# A nanobody interface with ribosomal protein bL21

The target was large ribosomal subunit protein bL21 from bacteria: MYAIVSIGGQQFKVEKERKIFVNRLKAKEGSTVDFDQVLMIDNDGEVKIGTPVIEGAKVTAKVLSHLKGDKVIVFKKKRRKGYRKKNGHRQYLSQIQIENIEG

The starting nanobody, numbered sequentially along its chain, was: QVQLQESGGGLVQAGGSLRLSCAASGNIYLIIYMGWYRQAPGKERELVASIHDLGSTKYADSVKGRFTISRDNAKNTVYLQMNSLKPEDTAVYYCAARIVTPDYARGGPLKLSDYWGQGTQVTVSS

Folding the sequences together gives this model.
């Protein structure tokens, strides 16, 4: 069983107990969050699909941690050595664990 | 638009083998499953084998142990290895798929549809 859920404007294919990284959430570490922008649920070939979301469906997840992700190094052509040493743009992420898919 | 293209059919002697291929092309968001149906003259179309997105497979009882379905996700292609062929396996074999595509015209980003290939003849002589 898996679902397609929109979180922070991005779409994720999720399964129960899977851990994923999403754009930083406001919820505290250890708290449970619900995502109701469920686009699709596939239960072993029994497919529900939203128009654009499935009413009453939700994905429940636990916030595990808030992280600065890996540095994204932006290279500029003019000074390649300088750009290798600059702090790049950091992505602010939350790691969440999928607890339940309802729909 | 989505298209399914079969290949690999033909004439073979009983006890022989064939390998069917089916490639899906077009504006595909996600393939739920792909598989094969067959239709012998005067008979209804029946499921032969299918493979789901998460890897589970189904087989008709009449082909279990002789046919194997597999896939190459990078190419959106499914294969049917048909071994120990019997004359009763003679049929037109159709690729079938359940595919999610974008559907901006219906107010949603996704649409679920079933697609069929044109069919490929498999003839097993005794």
């Amino acid at each position: 069983m898996y679902a397609i859920v929109s979180i922070g404007g991005q779409q994720f294919k999720v399964e129960k107990e899977r851990k994923i990284f999403v754009n930083r959430l406001k919820a505290k570490e250890g708290s449970t969050v619900d995502f109701d922008q469920v686009l699709m649920i596939d239960n072993d070939g029994e497919v529900k699909i939203g128009t654009p979301v499935i009413e009453g469906a939700k994905v429940t997840a636990k916030v595990l941690s808030h992280l600065k992700g890996d540095k994204v190094i932006v290279f500029k052509k003019k000074r390649r050595k300088g750009y290798r040493k600059k702090n790049g743009h950091r992505q602010y992420l939350s790691q969440i664990q999928i607890e339940n898919i309802e729909g | 638009q989505v298209q399914l293209q079969e290949s690999g059919g033909g004439l073979v002697q009983a006890g022989g083998s064939l390998r069917l291929s089916c490639a899906a092309s077009g504006n595909i968001y996600l393939i739920i499953y792909m598989g094969w149906y067959r239709q012998a003259p005067g008979k209804e179309r029946e499921l032969v084998a299918s493979i789901h997105d998460l890897g589970s497979t189904k087989y008709a009882d009449s082909v279990k142990g002789r046919f194997t379905i597999s896939r190459d996700n990078a190419k959106n292609t499914v294969y049917l290895q048909m071994n120990s062929l019997k004359p009763e396996d003679t049929a037109v074999y159709y690729c079938a798929a359940r595919i999610v595509t974008p559907d901006y015209a219906r107010g949603g980003p996704l649409k679920l549809s079933d697609y069929w290939g044109q069919g490929t003849q498999v003839t097993v002589s005794s």

Every structure and outcome here reflects a computed view of the interface, not a laboratory measurement.

## The binding loops and the target's strands

L54M on the binder lowered predicted binding relative to the starting design, the first incumbent. Binder Leu54, in CDR2, had rested against target Tyr2, whereas the methionine variant could not be placed on the target with confidence. A longer, more flexible side chain may have been harder to accommodate there.

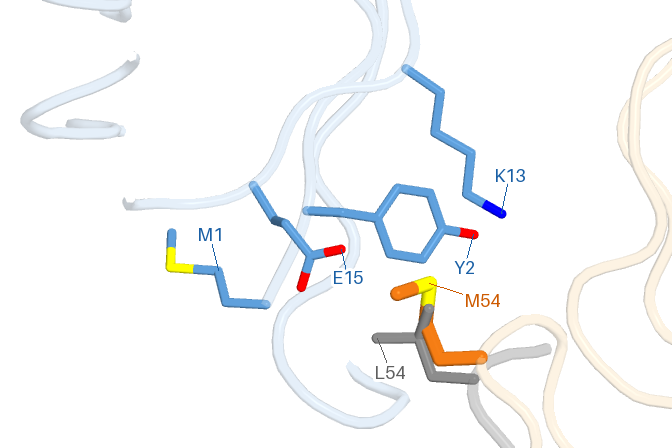
L54M beside target Met1, Tyr2, Lys13 and Glu15, with the old side chain gray, the new one orange and target residues blue. The close-ups each come from a single predicted structure, whose polar contacts are dashed; a bond that most other predictions lack is treated as absent in the text.

Predicted affinity for the variant carrying I32N and V100L went down. Binder Ile32, in CDR1, had lain against target Met40 and Val47, and Val100, in CDR3, against target Ile49. No reliable binding mode emerged afterward. Polar asparagine is a plausible mismatch for that hydrophobic surface, but its effect could not be separated from that of V100L.

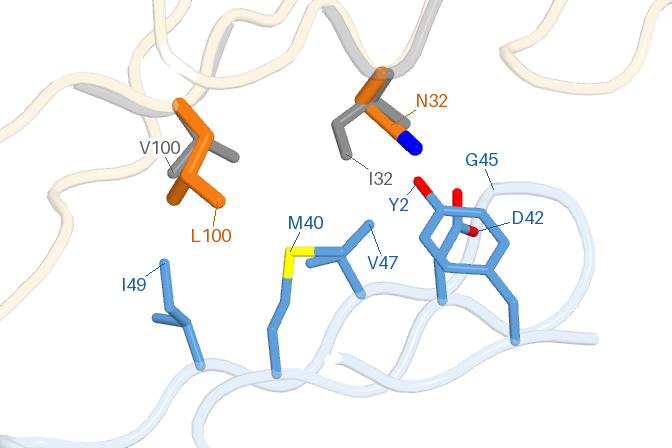
I32N and V100L laid onto the incumbent's pose, near target Met40, Val47 and Ile49.

Incorporating R98Y was predicted to reduce affinity. Binder Arg98, in CDR3, had only grazed target Gly45, yet with tyrosine the docking became uncertain. So light a contact explained little, though arginine's reach or charge may have mattered.

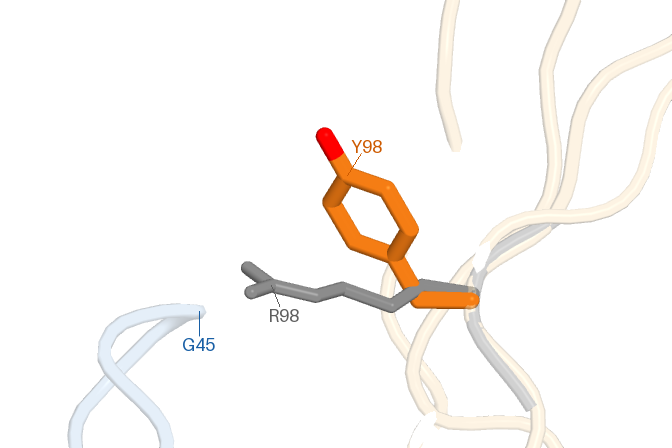
R98Y laid onto the incumbent's pose, near target Gly45.

K111T on the binder left computed binding below the incumbent's. Lys111, in CDR3, had no persistent partner on the target, and the threonine variant had no dependable pose. The contacts did not explain the loss.

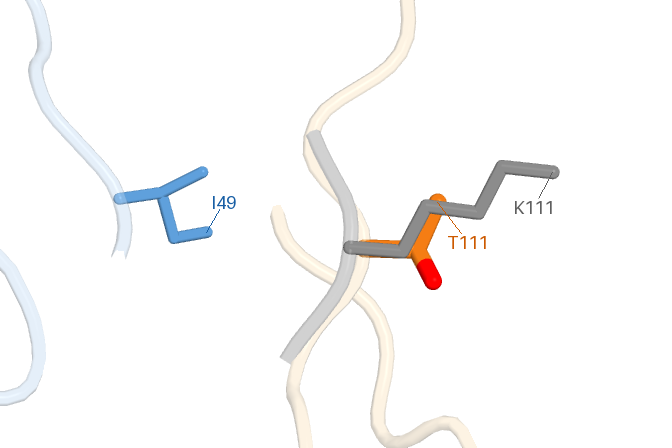
K111T laid onto the incumbent's pose, near target Ile49.

## CDR1 and its neighbouring loops

Predicted affinity for the variant combining Y29V and L30I went up, and it became the incumbent. In CDR1, binder Tyr29 had hydrogen-bonded to target Gln11, while Val29 only brushed Ile4 and Gln11. Binder Ile30 kept leucine's contacts with target Tyr2 and Met40 and added Lys13.

Elsewhere, binder Ile32 gained contact with target Asp42, binder Leu54 with target Met1, and binder Val100 with target Met40. This suggested that the loops had settled closer, outweighing the lost hydrogen bond, although this variant alone could not divide the credit between the mutations.

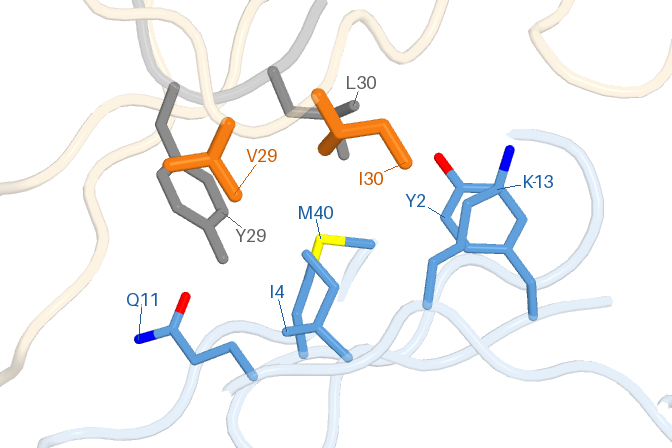
Y29V and L30I with target Tyr2, Ile4, Gln11, Lys13 and Met40.

Incorporating L54R and G107P was predicted to reduce affinity sharply. Binder Leu54 had contacted target Met1 and Tyr2, and Gly107, in CDR3, had skimmed target Gly50, Thr51 and Pro52. The variant had no trustworthy placement. Arginine brought length and charge, while proline restricted a flexible backbone, and either could have been responsible.

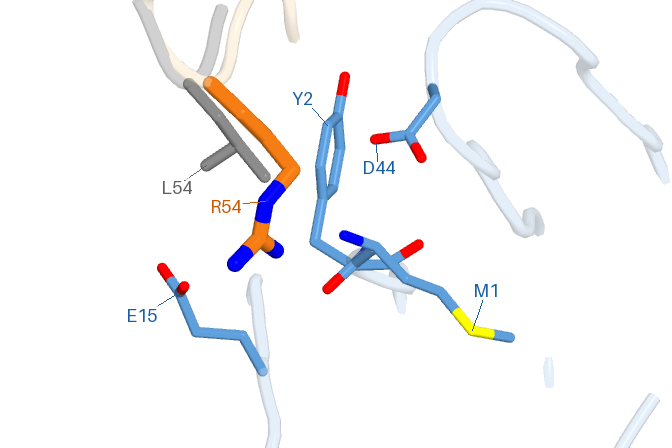
L54R laid onto the incumbent's pose, near target Met1, Tyr2, Glu15 and Asp44.

I32L on the binder sent modelled binding far below the incumbent's. Ile32 had fitted against target Met40, Asp42 and Val47, but with leucine the complex was poorly defined. Because the two side chains share size and hydrophobicity, this site probably depended on isoleucine's branching close to the backbone.

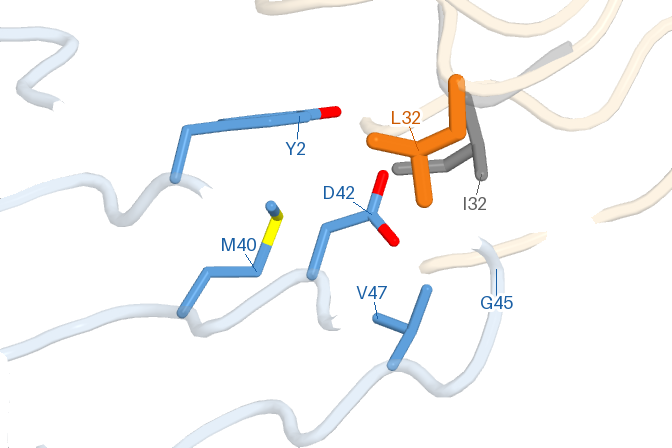
I32L laid onto the incumbent's pose, near target Met40, Asp42 and Val47.

Predicted affinity for the Y33D variant rose, and the mutation was carried forward. Neither tyrosine nor aspartate at this CDR1 position kept contact with the target. However, binder Arg98 now donated a hydrogen bond to the backbone of target Gly45. The effect therefore seemed indirect, perhaps because the new negative charge helped orient the arginine.

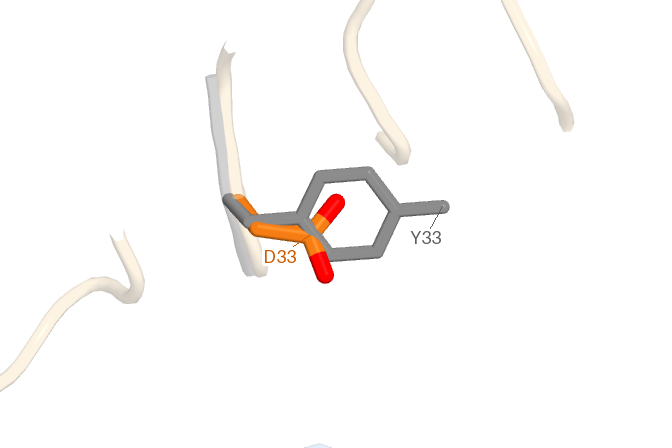
Y33D, with no target residue near enough to be drawn.

Incorporating I31L and R98K was expected to cut affinity greatly. Binder Ile31, in CDR1, had lightly touched target Tyr2, and binder Arg98 had held the bond to target Gly45. The variant's position on the target was uncertain. Lysine keeps the charge but lacks arginine's reach and flat array of hydrogen-bond donors, which may have mattered, though I31L could also have contributed.

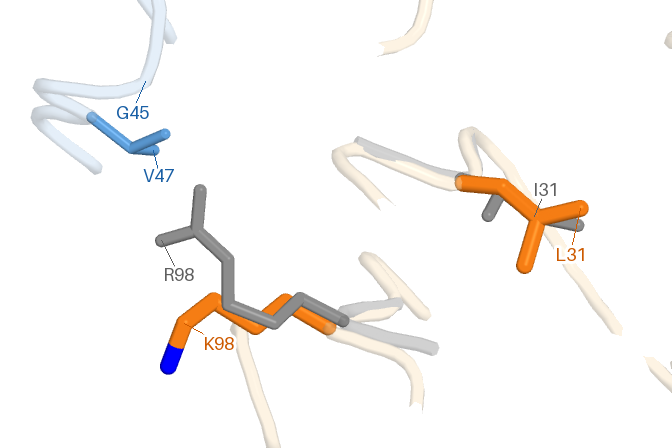
I31L and R98K with target Gly45 and Val47.

## CDR2 and the periphery of CDR3

A105R on the binder brought predicted binding down steeply from the incumbent's. This CDR3 position made no lasting target contact as either alanine or arginine, so direct contacts offered no explanation. Even a position outside the contact surface was not free to vary.

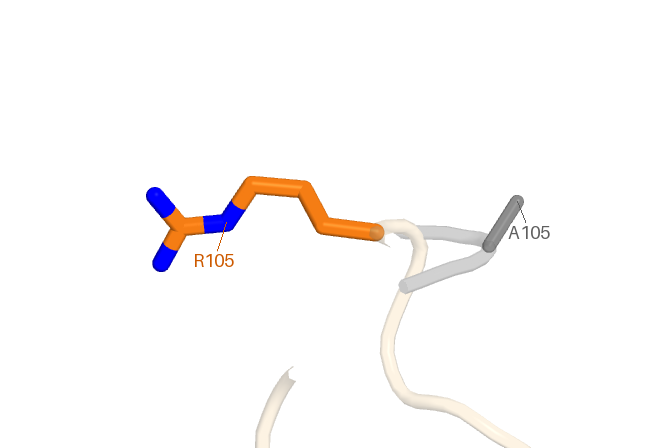
A105R, with the earlier binder laid onto the new pose and no target residue near enough to be drawn.

Predicted affinity for the L54G variant stayed about the same, and the incumbent was retained. Glycine gave up leucine's contacts with target Met1 and Tyr2, so these apparently contributed little overall. Together with the earlier methionine and arginine variants, this suggested that position 54 tolerated losing its side chain better than gaining a longer one.

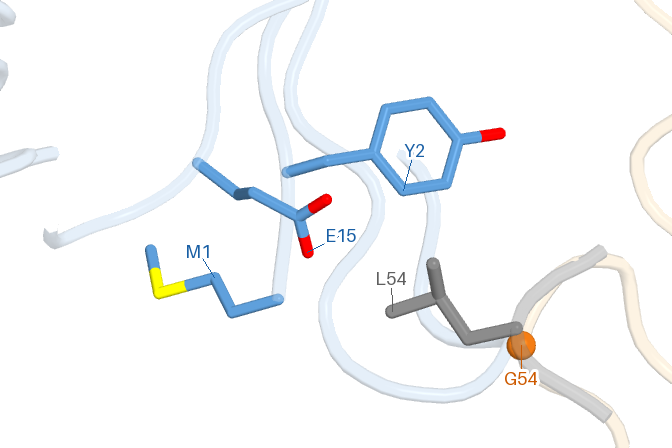
L54G with target Met1, Tyr2 and Glu15.

Incorporating H52Y was predicted to reduce affinity severely. Binder His52, in CDR2, had hydrogen-bonded to target Asp42 and leaned against Asp44, while the tyrosine variant found no convincing pose. Tyrosine can also donate a hydrogen bond, but its larger ring places the donor farther out, probably too far for this acidic patch.

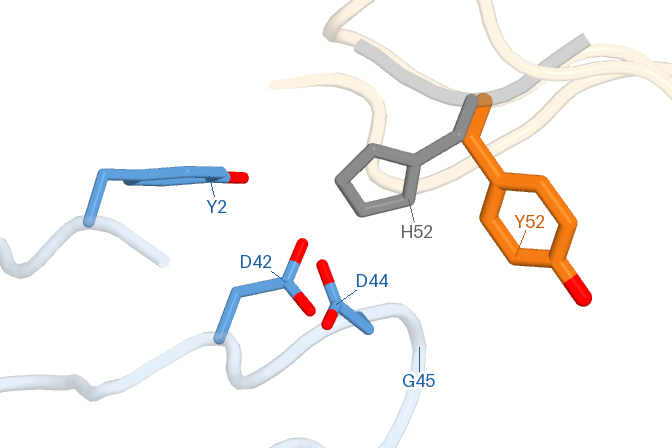
H52Y with target Tyr2, Asp42, Asp44 and Gly45.

K111F on the binder raised computed binding, giving a new incumbent. Like lysine, Phe111 had no regular contact with the target, but neighbouring binder Leu110 gained one with target Ile4. The aromatic ring may have steadied a useful CDR3 conformation. Removing the charge was unlikely to be the whole explanation, since threonine had also done that and fared worse in the starting design.

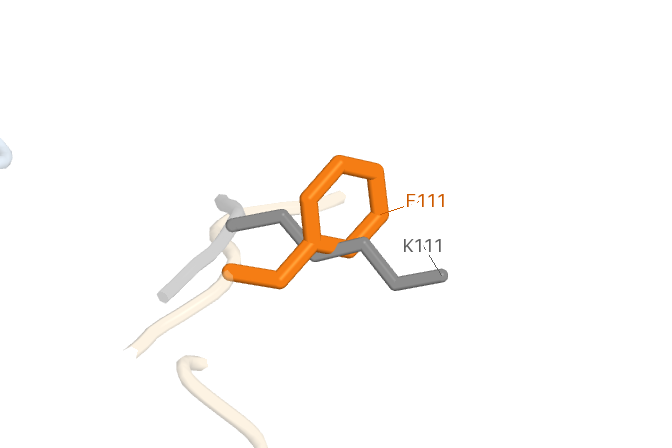
K111F, with no target residue near enough to be drawn.

## Around target Tyr2, Lys13 and Gly45

Predicted affinity for the variant with D53W and R98V fell a long way. Binder Asp53, in CDR2, had contacted target Tyr2 and formed a salt bridge with Lys13, while binder Arg98 had bonded to target Gly45. No credible pose remained. Tryptophan cannot form the salt bridge and valine's side chain cannot donate the hydrogen bond, so either loss may have been costly.

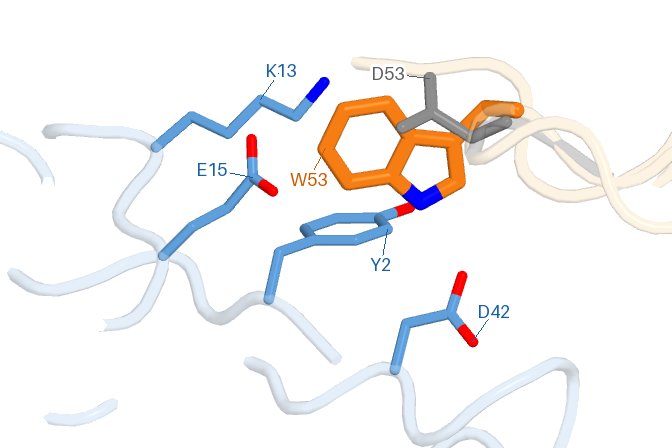
D53W laid onto the incumbent's pose, near target Tyr2, Lys13, Glu15 and Asp42.

Incorporating I30L and P109A was expected to lower affinity. Restoring binder Leu30 preserved contact with target Tyr2 and Met40 but exchanged Lys13 for Ile4. In CDR3, Pro109 had met target Leu39 and Pro52, whereas alanine reached only Pro52. Binder Leu110 also lost target Ile4. With changes in both loops, the cause remained ambiguous.

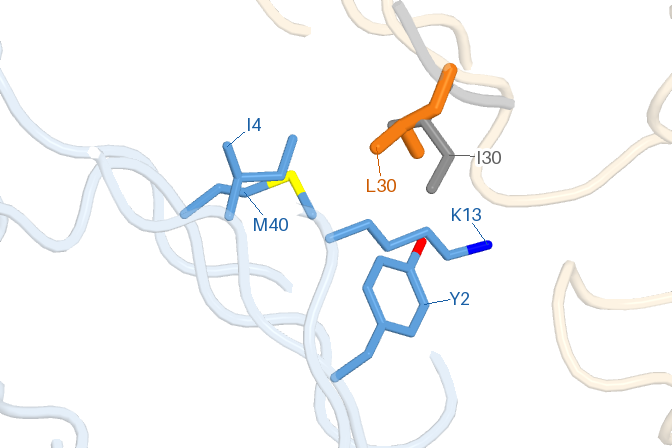
I30L, from the variant also carrying P109A, with target Tyr2, Ile4, Lys13 and Met40.

I30L alone on the binder put modelled binding below the incumbent's. Leucine again traded target Lys13 for Ile4 while keeping Tyr2 and Met40. The reversion was thus enough to cause a decline without P109A. It also supported a role for Ile30 in the earlier paired gain, presumably through shape.

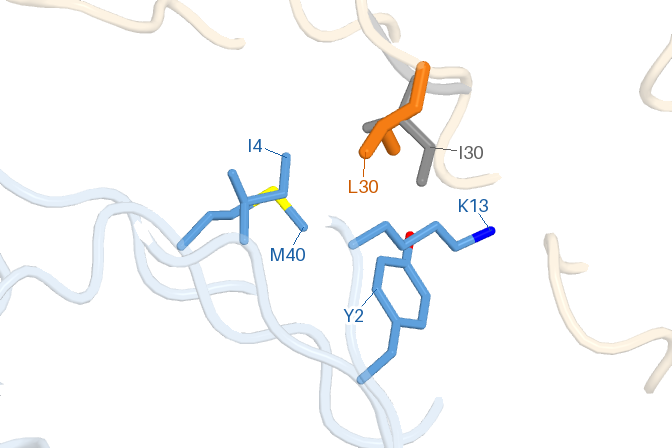
I30L with target Tyr2, Ile4, Lys13 and Met40.

Predicted affinity for the R98M variant dropped sharply. The hydrogen bond to the backbone of target Gly45 disappeared, and methionine made only glancing contact with target Val47. A long, flexible side chain was apparently insufficient without arginine's charged, hydrogen-bonding tip.

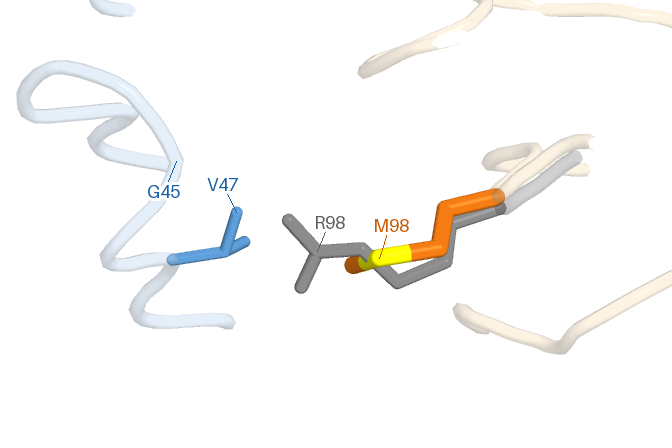
R98M with target Gly45 and Val47.

Incorporating I30Q was predicted to weaken affinity. Binder Gln30 stayed against target Tyr2 and formed a hydrogen bond with it, but lost isoleucine's contacts with target Lys13 and Met40. The added polar interaction seemingly did not repay the lost nonpolar packing.

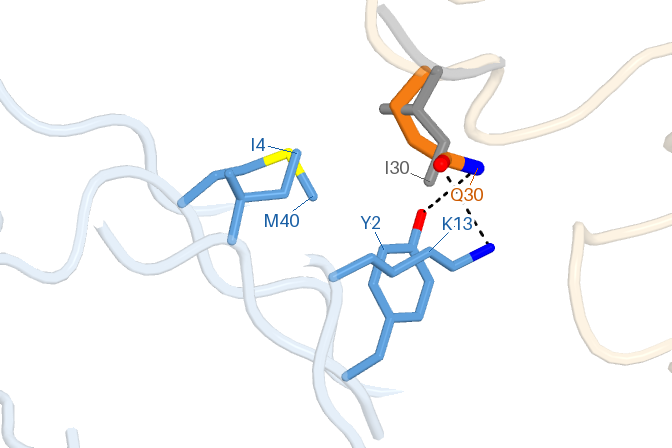
I30Q with target Tyr2, Ile4, Lys13 and Met40.

R98I on the binder left predicted binding far below the incumbent's. Isoleucine's short, nonpolar side chain could not replace the bond to target Gly45, and the variant could not be docked reliably. Every variant that replaced Arg98 had fared worse, consistent with a preference for both its reach and its polar tip.

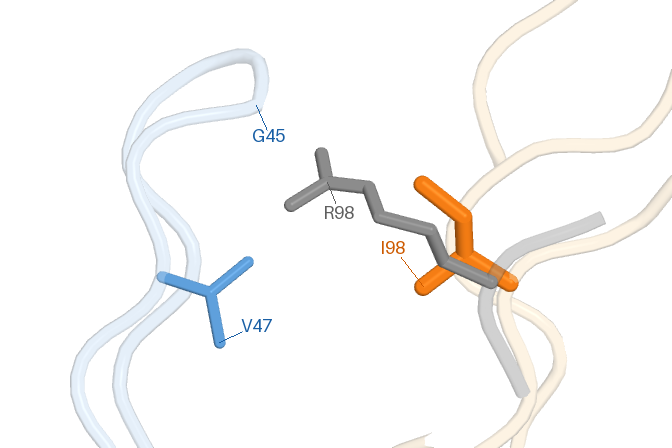
R98I with target Gly45 and Val47.

## The whole interface

The best design carried Y29V, L30I, Y33D and K111F. It was predicted to bind far better than the starting nanobody, and its interface was modelled with moderate confidence.

Its sequence was: QVQLQESGGGLVQAGGSLRLSCAASGNIVIIIDMGWYRQAPGKERELVASIHDLGSTKYADSVKGRFTISRDNAKNTVYLQMNSLKPEDTAVYYCAARIVTPDYARGGPLFLSDYWGQGTQVTVSS

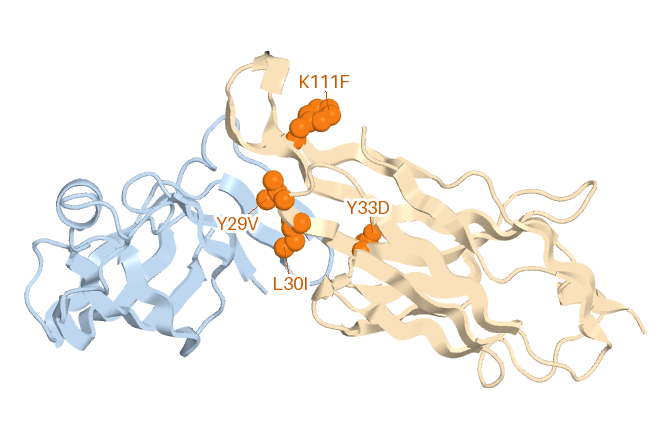
The final complex, with the target pale blue, the binder pale orange and the side chains changed by Y29V, L30I, Y33D and K111F as orange spheres.

The predictions favored isoleucine at binder positions 30 and 32, together covering target Tyr2, Met40 and Val47. Around that hydrophobic patch, they favored specific polar partners: binder His52 for target Asp42, and binder Arg98 for the backbone of target Gly45. Binder Asp53 supplied a salt bridge to target Lys13, although its contribution was never isolated.

In CDR3, nonpolar Pro109, Leu110 and Leu112 covered target Ile4, Leu39, Val47, Ile49 and Pro52, though the two binder leucines were never varied. Aspartate at binder position 33 and phenylalanine at 111 appeared to help indirectly, while the side chain at 54 seemed dispensable.

On the binder, the predictions argued against leucine at 30 or 32, glutamine at 30, tyrosine at 52, longer side chains at 54, arginine at 105, threonine at 111 and every tested replacement of Arg98. Overall, they favored closely fitted branched side chains on the target's hydrophobic surface, flanked by hydrogen-bond donors of suitable length.